Side-chain changes in a minibinder designed against a Jenstvirus protein

The target is a putative replication termination protein from Jenstvirus jenst, and the sequence used may represent a single domain of it. The binder is a 91-residue miniprotein. Nothing here has been tested at the bench: all structures, and all effects on binding, are a model's predictions.

Target sequence: MMKRNNRERNFLTKQRAFLKVYLITKIKKGRSYGLQLARELADEFIRDGFVPTSAEVYRSLDELVEQGIVSRHTQLQEGTEKKPIIIYKISDLHRADSYLQLVQQDLKRSQRLIEKALKDNFHK

Starting binder: GVENLSVDSSPNKLYGAVEVTQGDESFEVAKIVDIDDPSDKSLIYDMGLAENPPTDEEKREIAEIIAENAEEDQGLNAEDLVDILYDLLSQ

The two are predicted to dock like this:
């Protein structure tokens, strides 16, 4: 059975890192609901062809929780009408900033590769 | 109804998400399954602003869809997963 990996054709091999950076940024700004985060990401980047699935967004959030960068909170329904909702908050701002610094070089590398291709073939 | 299934995985976890539409409202149910301990009751139940939870029939449909996709995509045993997912959705 052949392993399927949709990311094999992504020139920006750091797409998951970009997703995590985006999520950290939104959560810092108070965007704390997973459904809202997934919708906002799709709306912002569909024209660039970057629309991760809801499962990929939730996986990235879970990885940030495991890294101690983000905390997951269940807001339990009071009364009988609503189910719990999941709220994400920055758990440790220093870990969040350290993660961003860790991926900075990878993001700059991707930028340099893109700039070279553009300069070599499309620069005036 | 239940639509827009997506599934992702890491070496030890399965992530499933579906959209549930009830009238003019919708919400998303997301589930994390620890592959090494599927009975772990970690559930991400993200209703957003929806007013009503999924019905029991919708919970069964969600569990079946996620389990079947996990078997198809990841080689997991759908029969084992359905009951676990349904029980977790019923918490």
């Amino acid at each position: 059975m052949m392993k399927r990996n949709n990311r094999e054709r992504n020139f920006l091999t750091k797409q998951r890192a970009f997703l995590k950076v985006y999520l950290i940024t939104k959560i810092k700004k108070g965007r704390s609901y997973g459904l809202q985060l997934a919708r906002e990401l799709a709306d912002e980047f569909i024209r660039d062809g970057f629309v991760p699935t809801s499962a990929e967004v939730y996986r990235s959030l879970d990885e940030l929780v495991e890294q101690g960068i983000v905390s997951r909170h269940t807001q339990l329904q009071e009364g009988t009408e609503k189910k719990p909702i999941i709220i994400y908050k920055i758990s440790d701002l220093h870990r969040a900033d350290s993660y961003l610094q860790l991926v900075q070089q990878d993001l700059k590398r991707s930028q340099r590769l893109i700039e070279k291709a553009l300069k070599d073939n499309f620069h005036k | 109804g239940v639509e827009n299934l997506s599934v992702d995985s890491s070496p030890n976890k399965l992530y499933g998400a579906v959209e549930v539409t009830q009238g003019d409202e919708s919400f998303e149910v997301a589930k994390i399954v620890d592959i090494d301990d599927p009975s772990d009751k970690s559930l991400i139940y993200d209703m957003g602003l929806a007013e009503n939870p999924p019905t029991d029939e919708e919970k069964r449909e969600i569990a079946e869809i996620i389990a079947e996709n996990a078997e198809e995509d990841q080689g997991l045993n759908a029969e084992d997963l359905v009951d676990i997912l349904y029980d977790l959705l019923s918490q």

The site on the target is largely helical, with G34, L35, S54, A55, E56, Y58, R59, D62 and E66 all lying in helices. R72, P84 and I86 come from strands, and Y33, T53, E81 and K83 from loops, so the surface mixes hydrophobic side chains with charges of both signs. Every change described is in the binder, and each variant is compared with the parent, the best design up to that point. The first parent is the starting binder, which the model cannot place on the target with confidence.

1. The variant S6->Y/S10->Y is disfavored by the calculation. Two small polar residues in the binder's first strand become aromatic, offering more surface to bury but demanding more room. The binding mode is uncertain both before and after, so there are no dependable contacts to explain the result.

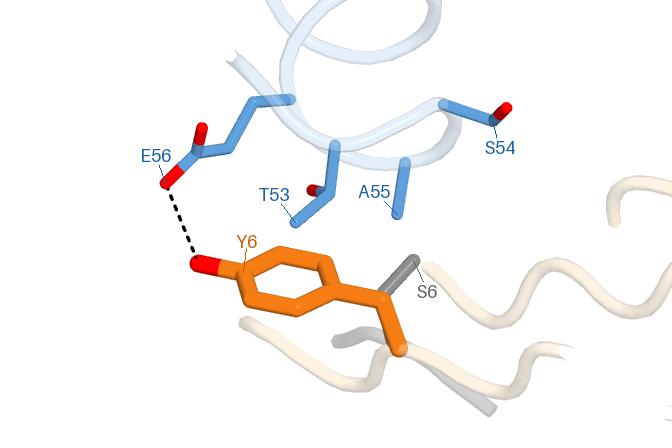
S6->Y near target T53, S54, A55 and E56, with the old side chain in gray, the new one in orange and target residues in blue. Here and below, any dashes link polar atoms that lie close in one sampled model; the discussion ignores those that don't recur across predictions.

2. The calculation disfavors E51->S/P53->D. In effect, this pair moves a negative charge two places along a binder loop and removes a proline's constraint on the backbone. The binder still finds no definite position on the target, and the starting design remains the parent.

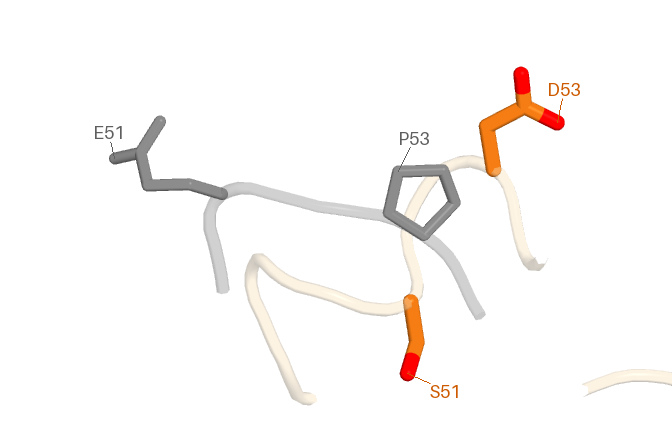
E51->S/P53->D, with the old binder laid onto the new pose and no target residue close enough to draw.

3. At the same positions, E51->V/P53->S is favored, and it becomes the parent. A defined complex now emerges, although V51 makes no lasting contact and S53 only brushes target K83. The previous variant also removed the glutamate and proline, so their loss alone is not enough. Leaving both positions uncharged may help, but the contacts say little about why.

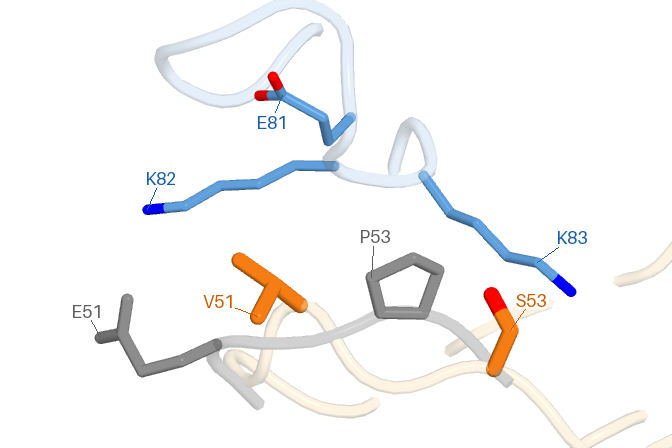
E51->V/P53->S beside target E81, K82 and K83.

4. N4->L/N52->G is disfavored by the calculation. Neither asparagine, one in the first strand and one in the loop just altered, holds on to the target in the parent, yet the variant can no longer be placed reliably. Contacts do not account for this, and the parent's binding mode may simply be fragile.

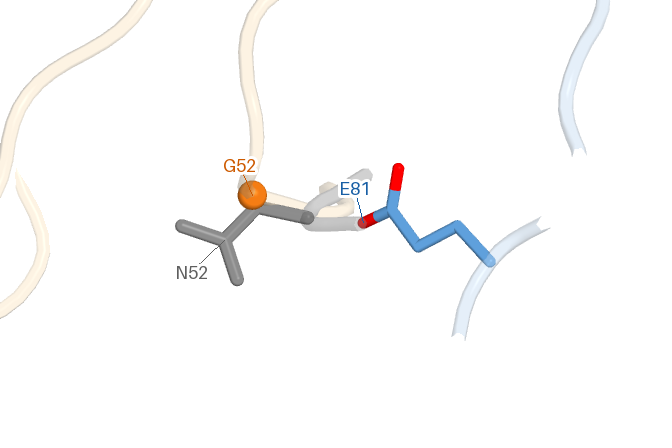
N52->G near target E81.

5. The calculation strongly disfavors E28->S/M47->I. In the parent, E28 of the third strand lies against target L35 and hydrogen-bonds to target S54, while the loop residue M47 grazes the same leucine. The variant has no well-defined pose. Serine probably lacks the reach to do both jobs of the glutamate, though the branched isoleucine may share responsibility.

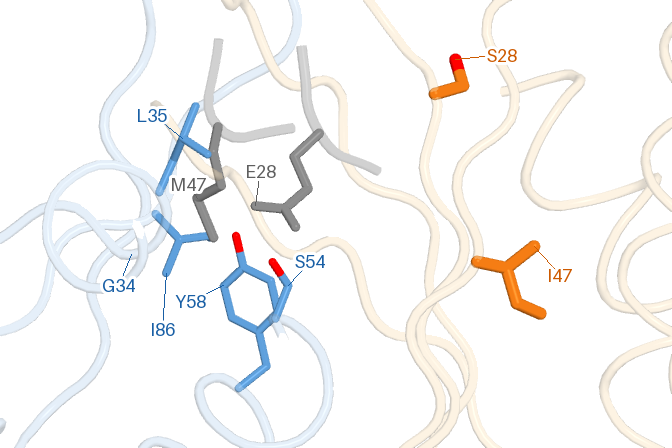
E28->S/M47->I laid onto the earlier design's pose, with target G34, L35, S54, Y58 and I86.

6. The triple change D8->W/E28->S/D46->R is strongly disfavored, and the binder's placement becomes uncertain. Binder D8 normally rests on target A55 and forms a salt bridge with target R59, at the cost of lying near the like-charged target E56. Tryptophan removes that repulsion but forfeits the bridge and adds bulk. E28 is shortened again, and binder D46, without a steady partner in this parent, has its charge reversed, so no single cause can be picked out.

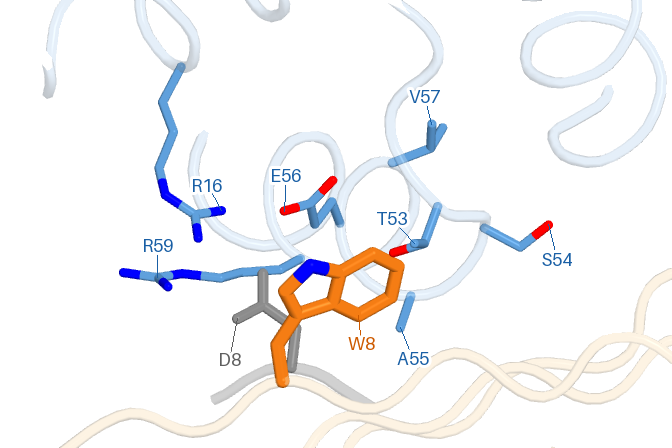
D8->W laid onto the earlier design's pose, among target residues including A55, E56 and R59.

7. For E28->N/S53->N, the calculation is strongly unfavorable. Asparagine can form hydrogen bonds, but it is neutral and one carbon shorter than glutamate, and may be unable to span target L35 and S54 as E28 does. The loop change replaces a serine that only skims target K83. Together they leave the complex poorly defined.

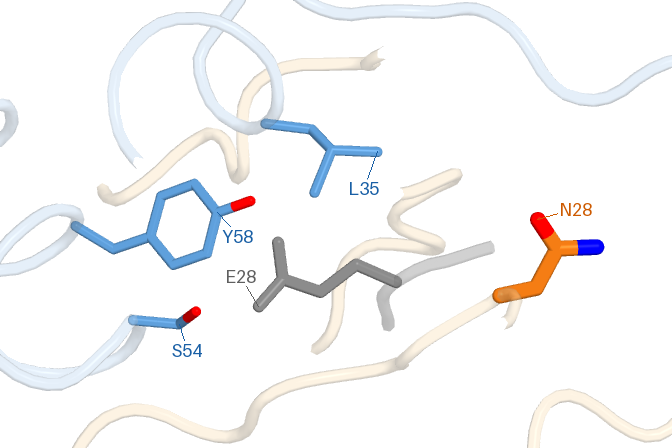
E28->N laid onto the earlier design's pose, with target L35, S54 and Y58.

8. A17->R/S26->D is strongly disfavored by the calculation. Binder A17, in the second strand, fits against target S54 and Y58, whereas binder S26 has no persistent contact. The variant loses the parent's clear binding mode. A plausible reading is that a long, charged arginine cannot fit where a methyl group sat, although the new aspartate is not tested separately.

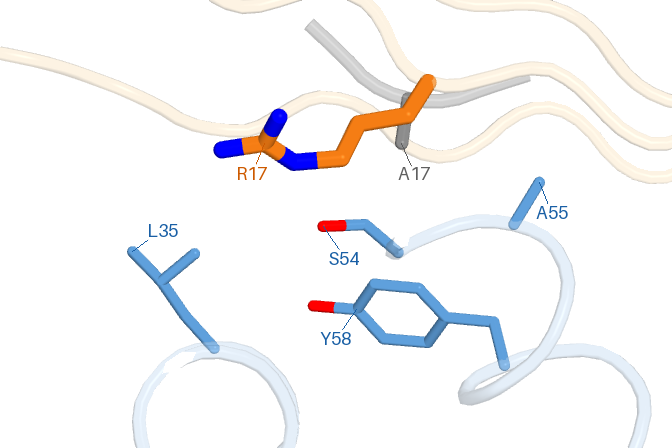
A17->R with target L35, S54, A55 and Y58.

9. The calculation strongly disfavors S6->N/D8->L/I44->V, and no reliable pose remains. In the parent, S6 sits against target T53 and hydrogen-bonds to the backbone of target A55, a close approach that suits a small hydroxyl side chain. Leucine at position 8 cannot keep the salt bridge to target R59. Since binder I44 is not steadily engaged in this parent, the first-strand changes are the likelier cause.

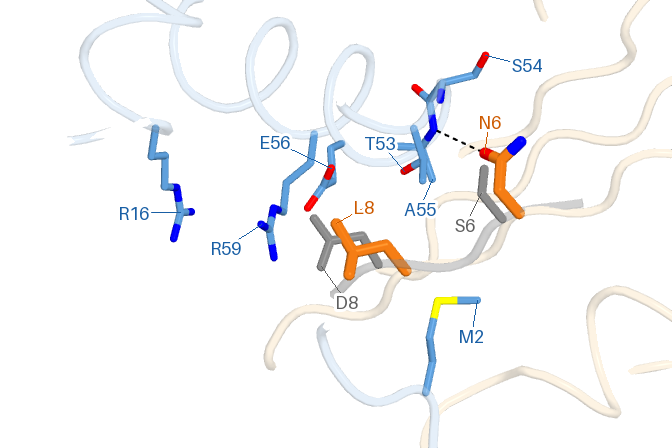
S6->N and D8->L facing target residues including T53, A55, E56 and R59.

10. E28->Y/V51->N is strongly disfavored. Binder V51 has no stable contact to lose, but the tyrosine displaces the glutamate that serves target L35 and S54, and the model again cannot settle on a placement. Smaller and larger replacements of E28 have now fared alike, which suggests that the length and charge of glutamate suit the spot, although each came with other changes.

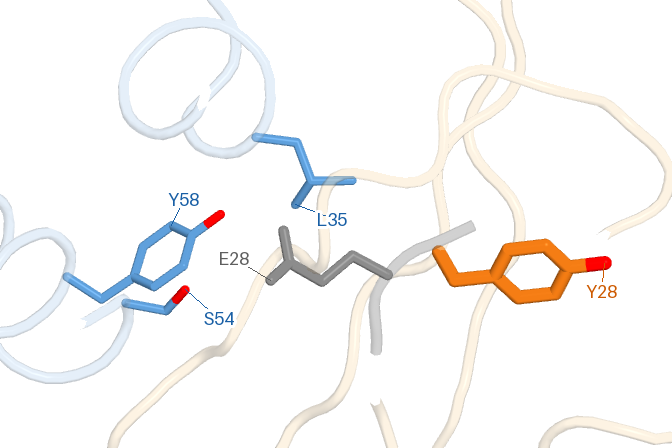
E28->Y with target L35, S54 and Y58.

11. N4->L/K31->F/N52->G is strongly favored by the calculation and becomes the parent. It differs from variant 4 only by K31->F, so the phenylalanine makes the difference in this background. Yet neither F31 nor L4 has a steady target contact, and G52 just reaches target K83. Instead the pose shifts: binder Y15 settles on target A55, binder A30 on target L35 and binder I32 on target Y58, while binder A17 leaves target S54. Side chains alternate faces along a strand, so F31 probably points away from the target and may steady the sheet that presents its neighbors, A30 and I32.

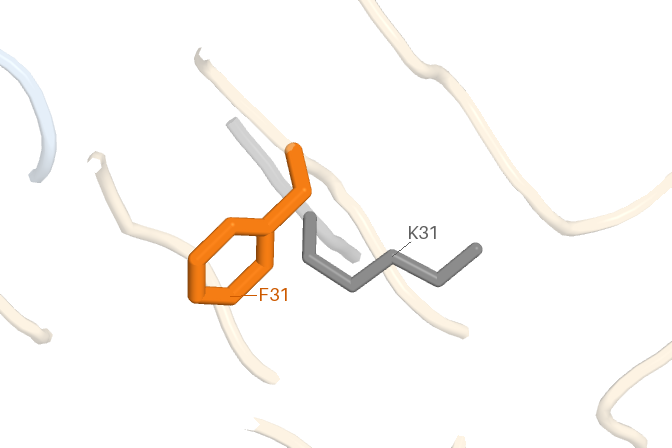
K31->F, with no target residue close enough to draw.

12. The calculation disfavors E28->Q/A30->F. Glutamine matches glutamate in length, but it loses the packing against target L35 and the hydrogen bond to target S54, which it now only grazes. F30 keeps the alanine's contacts with target L35 and Y58 and extends to S54. Elsewhere, binder I32 comes off target Y58 and binder L49 off target Y33. The ring may be propping the surfaces apart or crowding residue 28, and the lost charge may also matter.

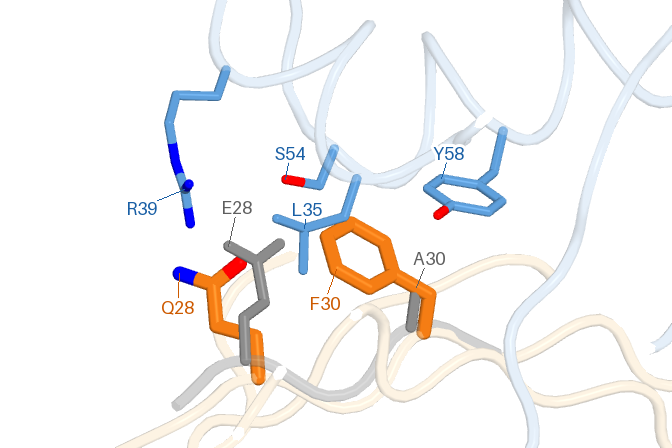
A30->F and E28->Q with target L35, R39, S54 and Y58.

13. K13->M/Y45->F is neither favored nor disfavored to any clear degree, and the parent is kept. Binder K13, in the second strand, forms salt bridges with target D62 and E66; methionine keeps only a glancing contact with D62, and binder I32 also loses touch with that residue. F45 skims target P84 and I86 just as the tyrosine does. Unless the changes offset each other, these salt bridges add little to predicted binding, perhaps because water competes well for the charges.

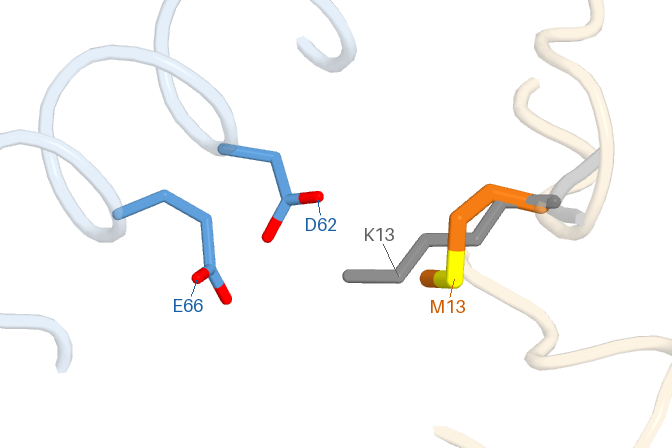
K13->M opposite target D62 and E66.

14. The calculation favors K41->M/N69->L, and both changes are carried forward. Position 41 lies in a binder loop and position 69 in its first helix, and neither engages the target steadily before or after. The interface therefore offers no explanation. The more hydrophobic side chains may improve the binder's own packing, and leucine suits a helix better than asparagine does.

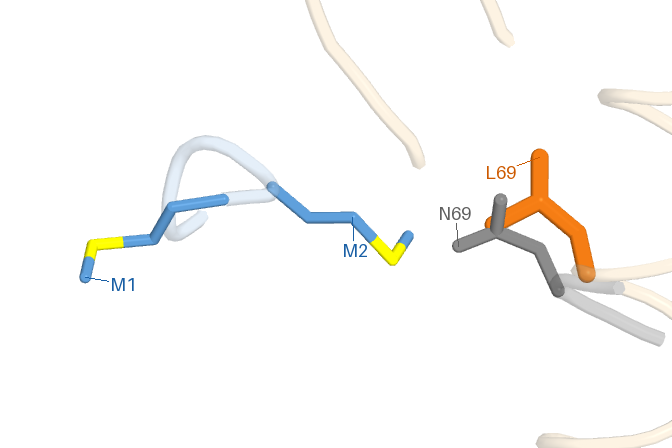
N69->L near target M1 and M2.

15. L5->Y/V51->A/E72->D is strongly disfavored by the calculation. Binder Y5 newly brushes target S54, and A51 makes a backbone hydrogen bond to target K83, which the valine only grazed. Binder D46 and M47 also gain hydrogen bonds to the backbone of target I86 and P84, respectively, while binder D72 stays out of contact. These additions do not explain the result. The cost may lie within the binder, where aspartate, for example, is a poorer helix former than glutamate.

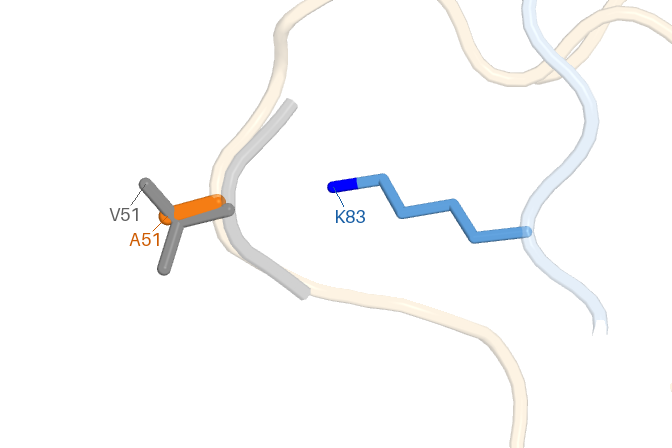
V51->A beside target K83.

16. Although chemically conservative, K13->R/D46->E/L69->V is disfavored. Binder R13 keeps the salt bridges to target D62 and E66 and leans on D62, but comes near the like-charged target R72. In the fourth strand, binder D46 now lies against target Y58 and I86 and hydrogen-bonds to Y58; glutamate retains all this and also reaches target L35, including its backbone. Binder G48 gains a hydrogen bond to target K83, while binder I32 loses target D62. Charge repulsion, crowding by the longer side chains, or a helix weakened by the non-contacting V69 could each outweigh the gains.

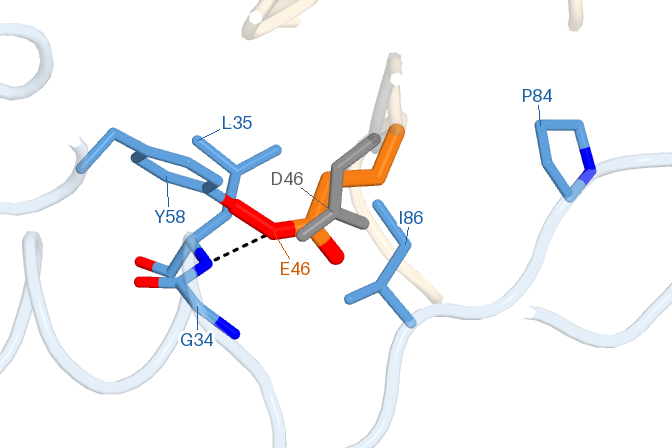
D46->E among target G34, L35, Y58, P84 and I86.

17. The calculation strongly disfavors D46->L/A50->S. Leucine preserves the packing against target Y58 and I86 but cannot hydrogen-bond to the tyrosine. In the adjoining loop, S50 loses the backbone hydrogen bond that A50 makes to target K83. A new contact between binder L49 and target I85 does not compensate. The lost polar links probably help to position this part of the binder, though their shares cannot be separated.

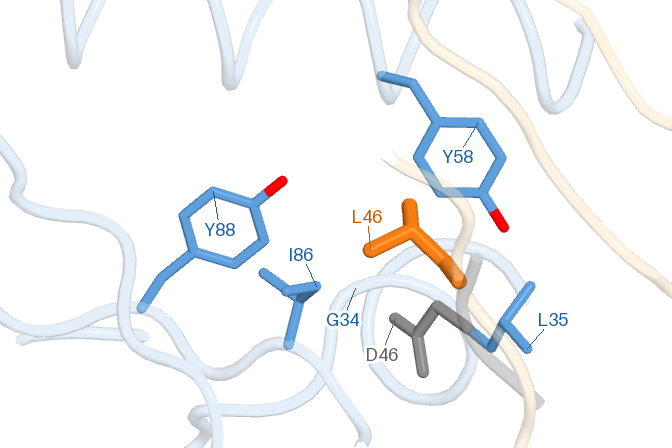
D46->L among target G34, L35, Y58, I86 and Y88.

18. L4->P/Y15->V/L69->F is disfavored by the calculation. Binder Y15 stretches across target A55, Y58, R59 and D62 and hydrogen-bonds to D62; valine keeps the nonpolar contacts with A55, Y58 and R59 but falls short of D62. Binder P4 and F69 both pick up target M2. The first strand also readjusts: binder D8 escapes target E56, pairs with target R16 and presses against R59, whose hydrogen bond passes from binder S9 to S10. Losing the tyrosine's reach is a likely cost, as is placing a proline in a strand.

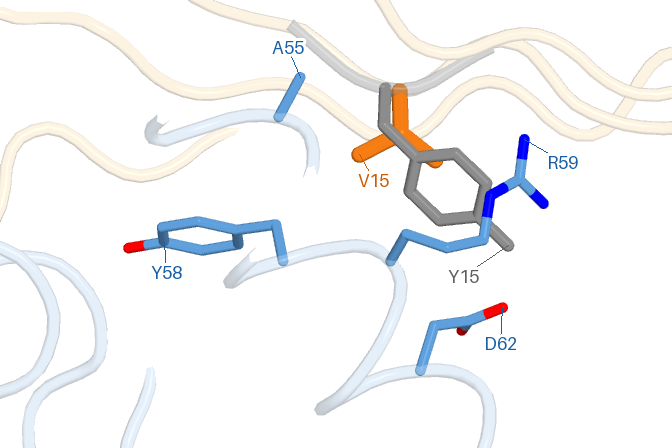
Y15->V over target A55, Y58, R59 and D62.

19. Y15->T/G16->D is strongly disfavored, and the model no longer places the binder with confidence. Threonine, like valine, is too short to cover the tyrosine's footprint on the target helix. Binder G16 lies just within reach of target A55, so an aspartate there may add unwelcome bulk and charge, which could explain why this variant fares worse than the previous one.

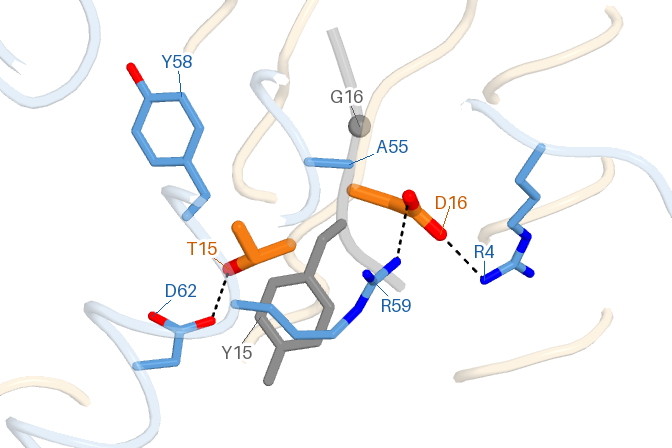
Y15->T/G16->D with target R4, A55, Y58, R59 and D62.

The best design overall is variant 14, which carries N4->L/K31->F/K41->M/E51->V/N52->G/P53->S/N69->L. The calculation favors it strongly over the starting binder and predicts its interface with confidence.

Final binder: GVELLSVDSSPNKLYGAVEVTQGDESFEVAFIVDIDDPSDMSLIYDMGLAVGSPTDEEKREIAEIIAELAEEDQGLNAEDLVDILYDLLSQ

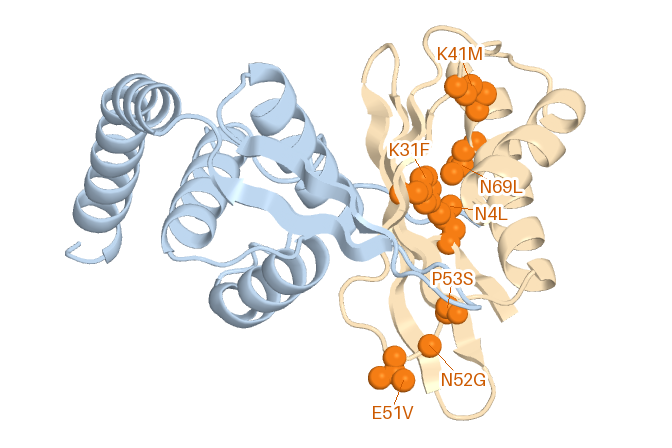
The whole final complex, with the target in pale blue, the binder in pale orange and side chains that differ from the start as orange spheres.

On this target, the predictions favor a binder whose strands lie across the helix running from S54 to E66. At the center, binder Y15 provides a long aromatic side chain that covers target A55, Y58 and R59 and hydrogen-bonds to D62. Target Y58 is further enclosed by a small A30, an aliphatic I32 and a short, hydrogen-bonding D46 from the binder. Binder position 28 appears to need glutamate for target L35 and S54, position 6 a small hydroxyl for target T53 and A55, and position 8 an acid for target R59. These preferences are inferred from variants with several changes each.

At the periphery, binder I44, Y45 and L49 supply hydrophobic contacts to target R72, P84 and Y33, respectively, while binder A50 and S53 hydrogen-bond to target K83 and E81. The positive charge at binder position 13 appears dispensable. Away from the contact surface, the predictions favor phenylalanine at binder position 31 and, as a pair, methionine and leucine at 41 and 69. They weigh against shortening Y15, replacing the acids at 8, 28 and 46, and adding bulk at 6, 16, 17 or 30, and they give no support to adding contacts for their own sake.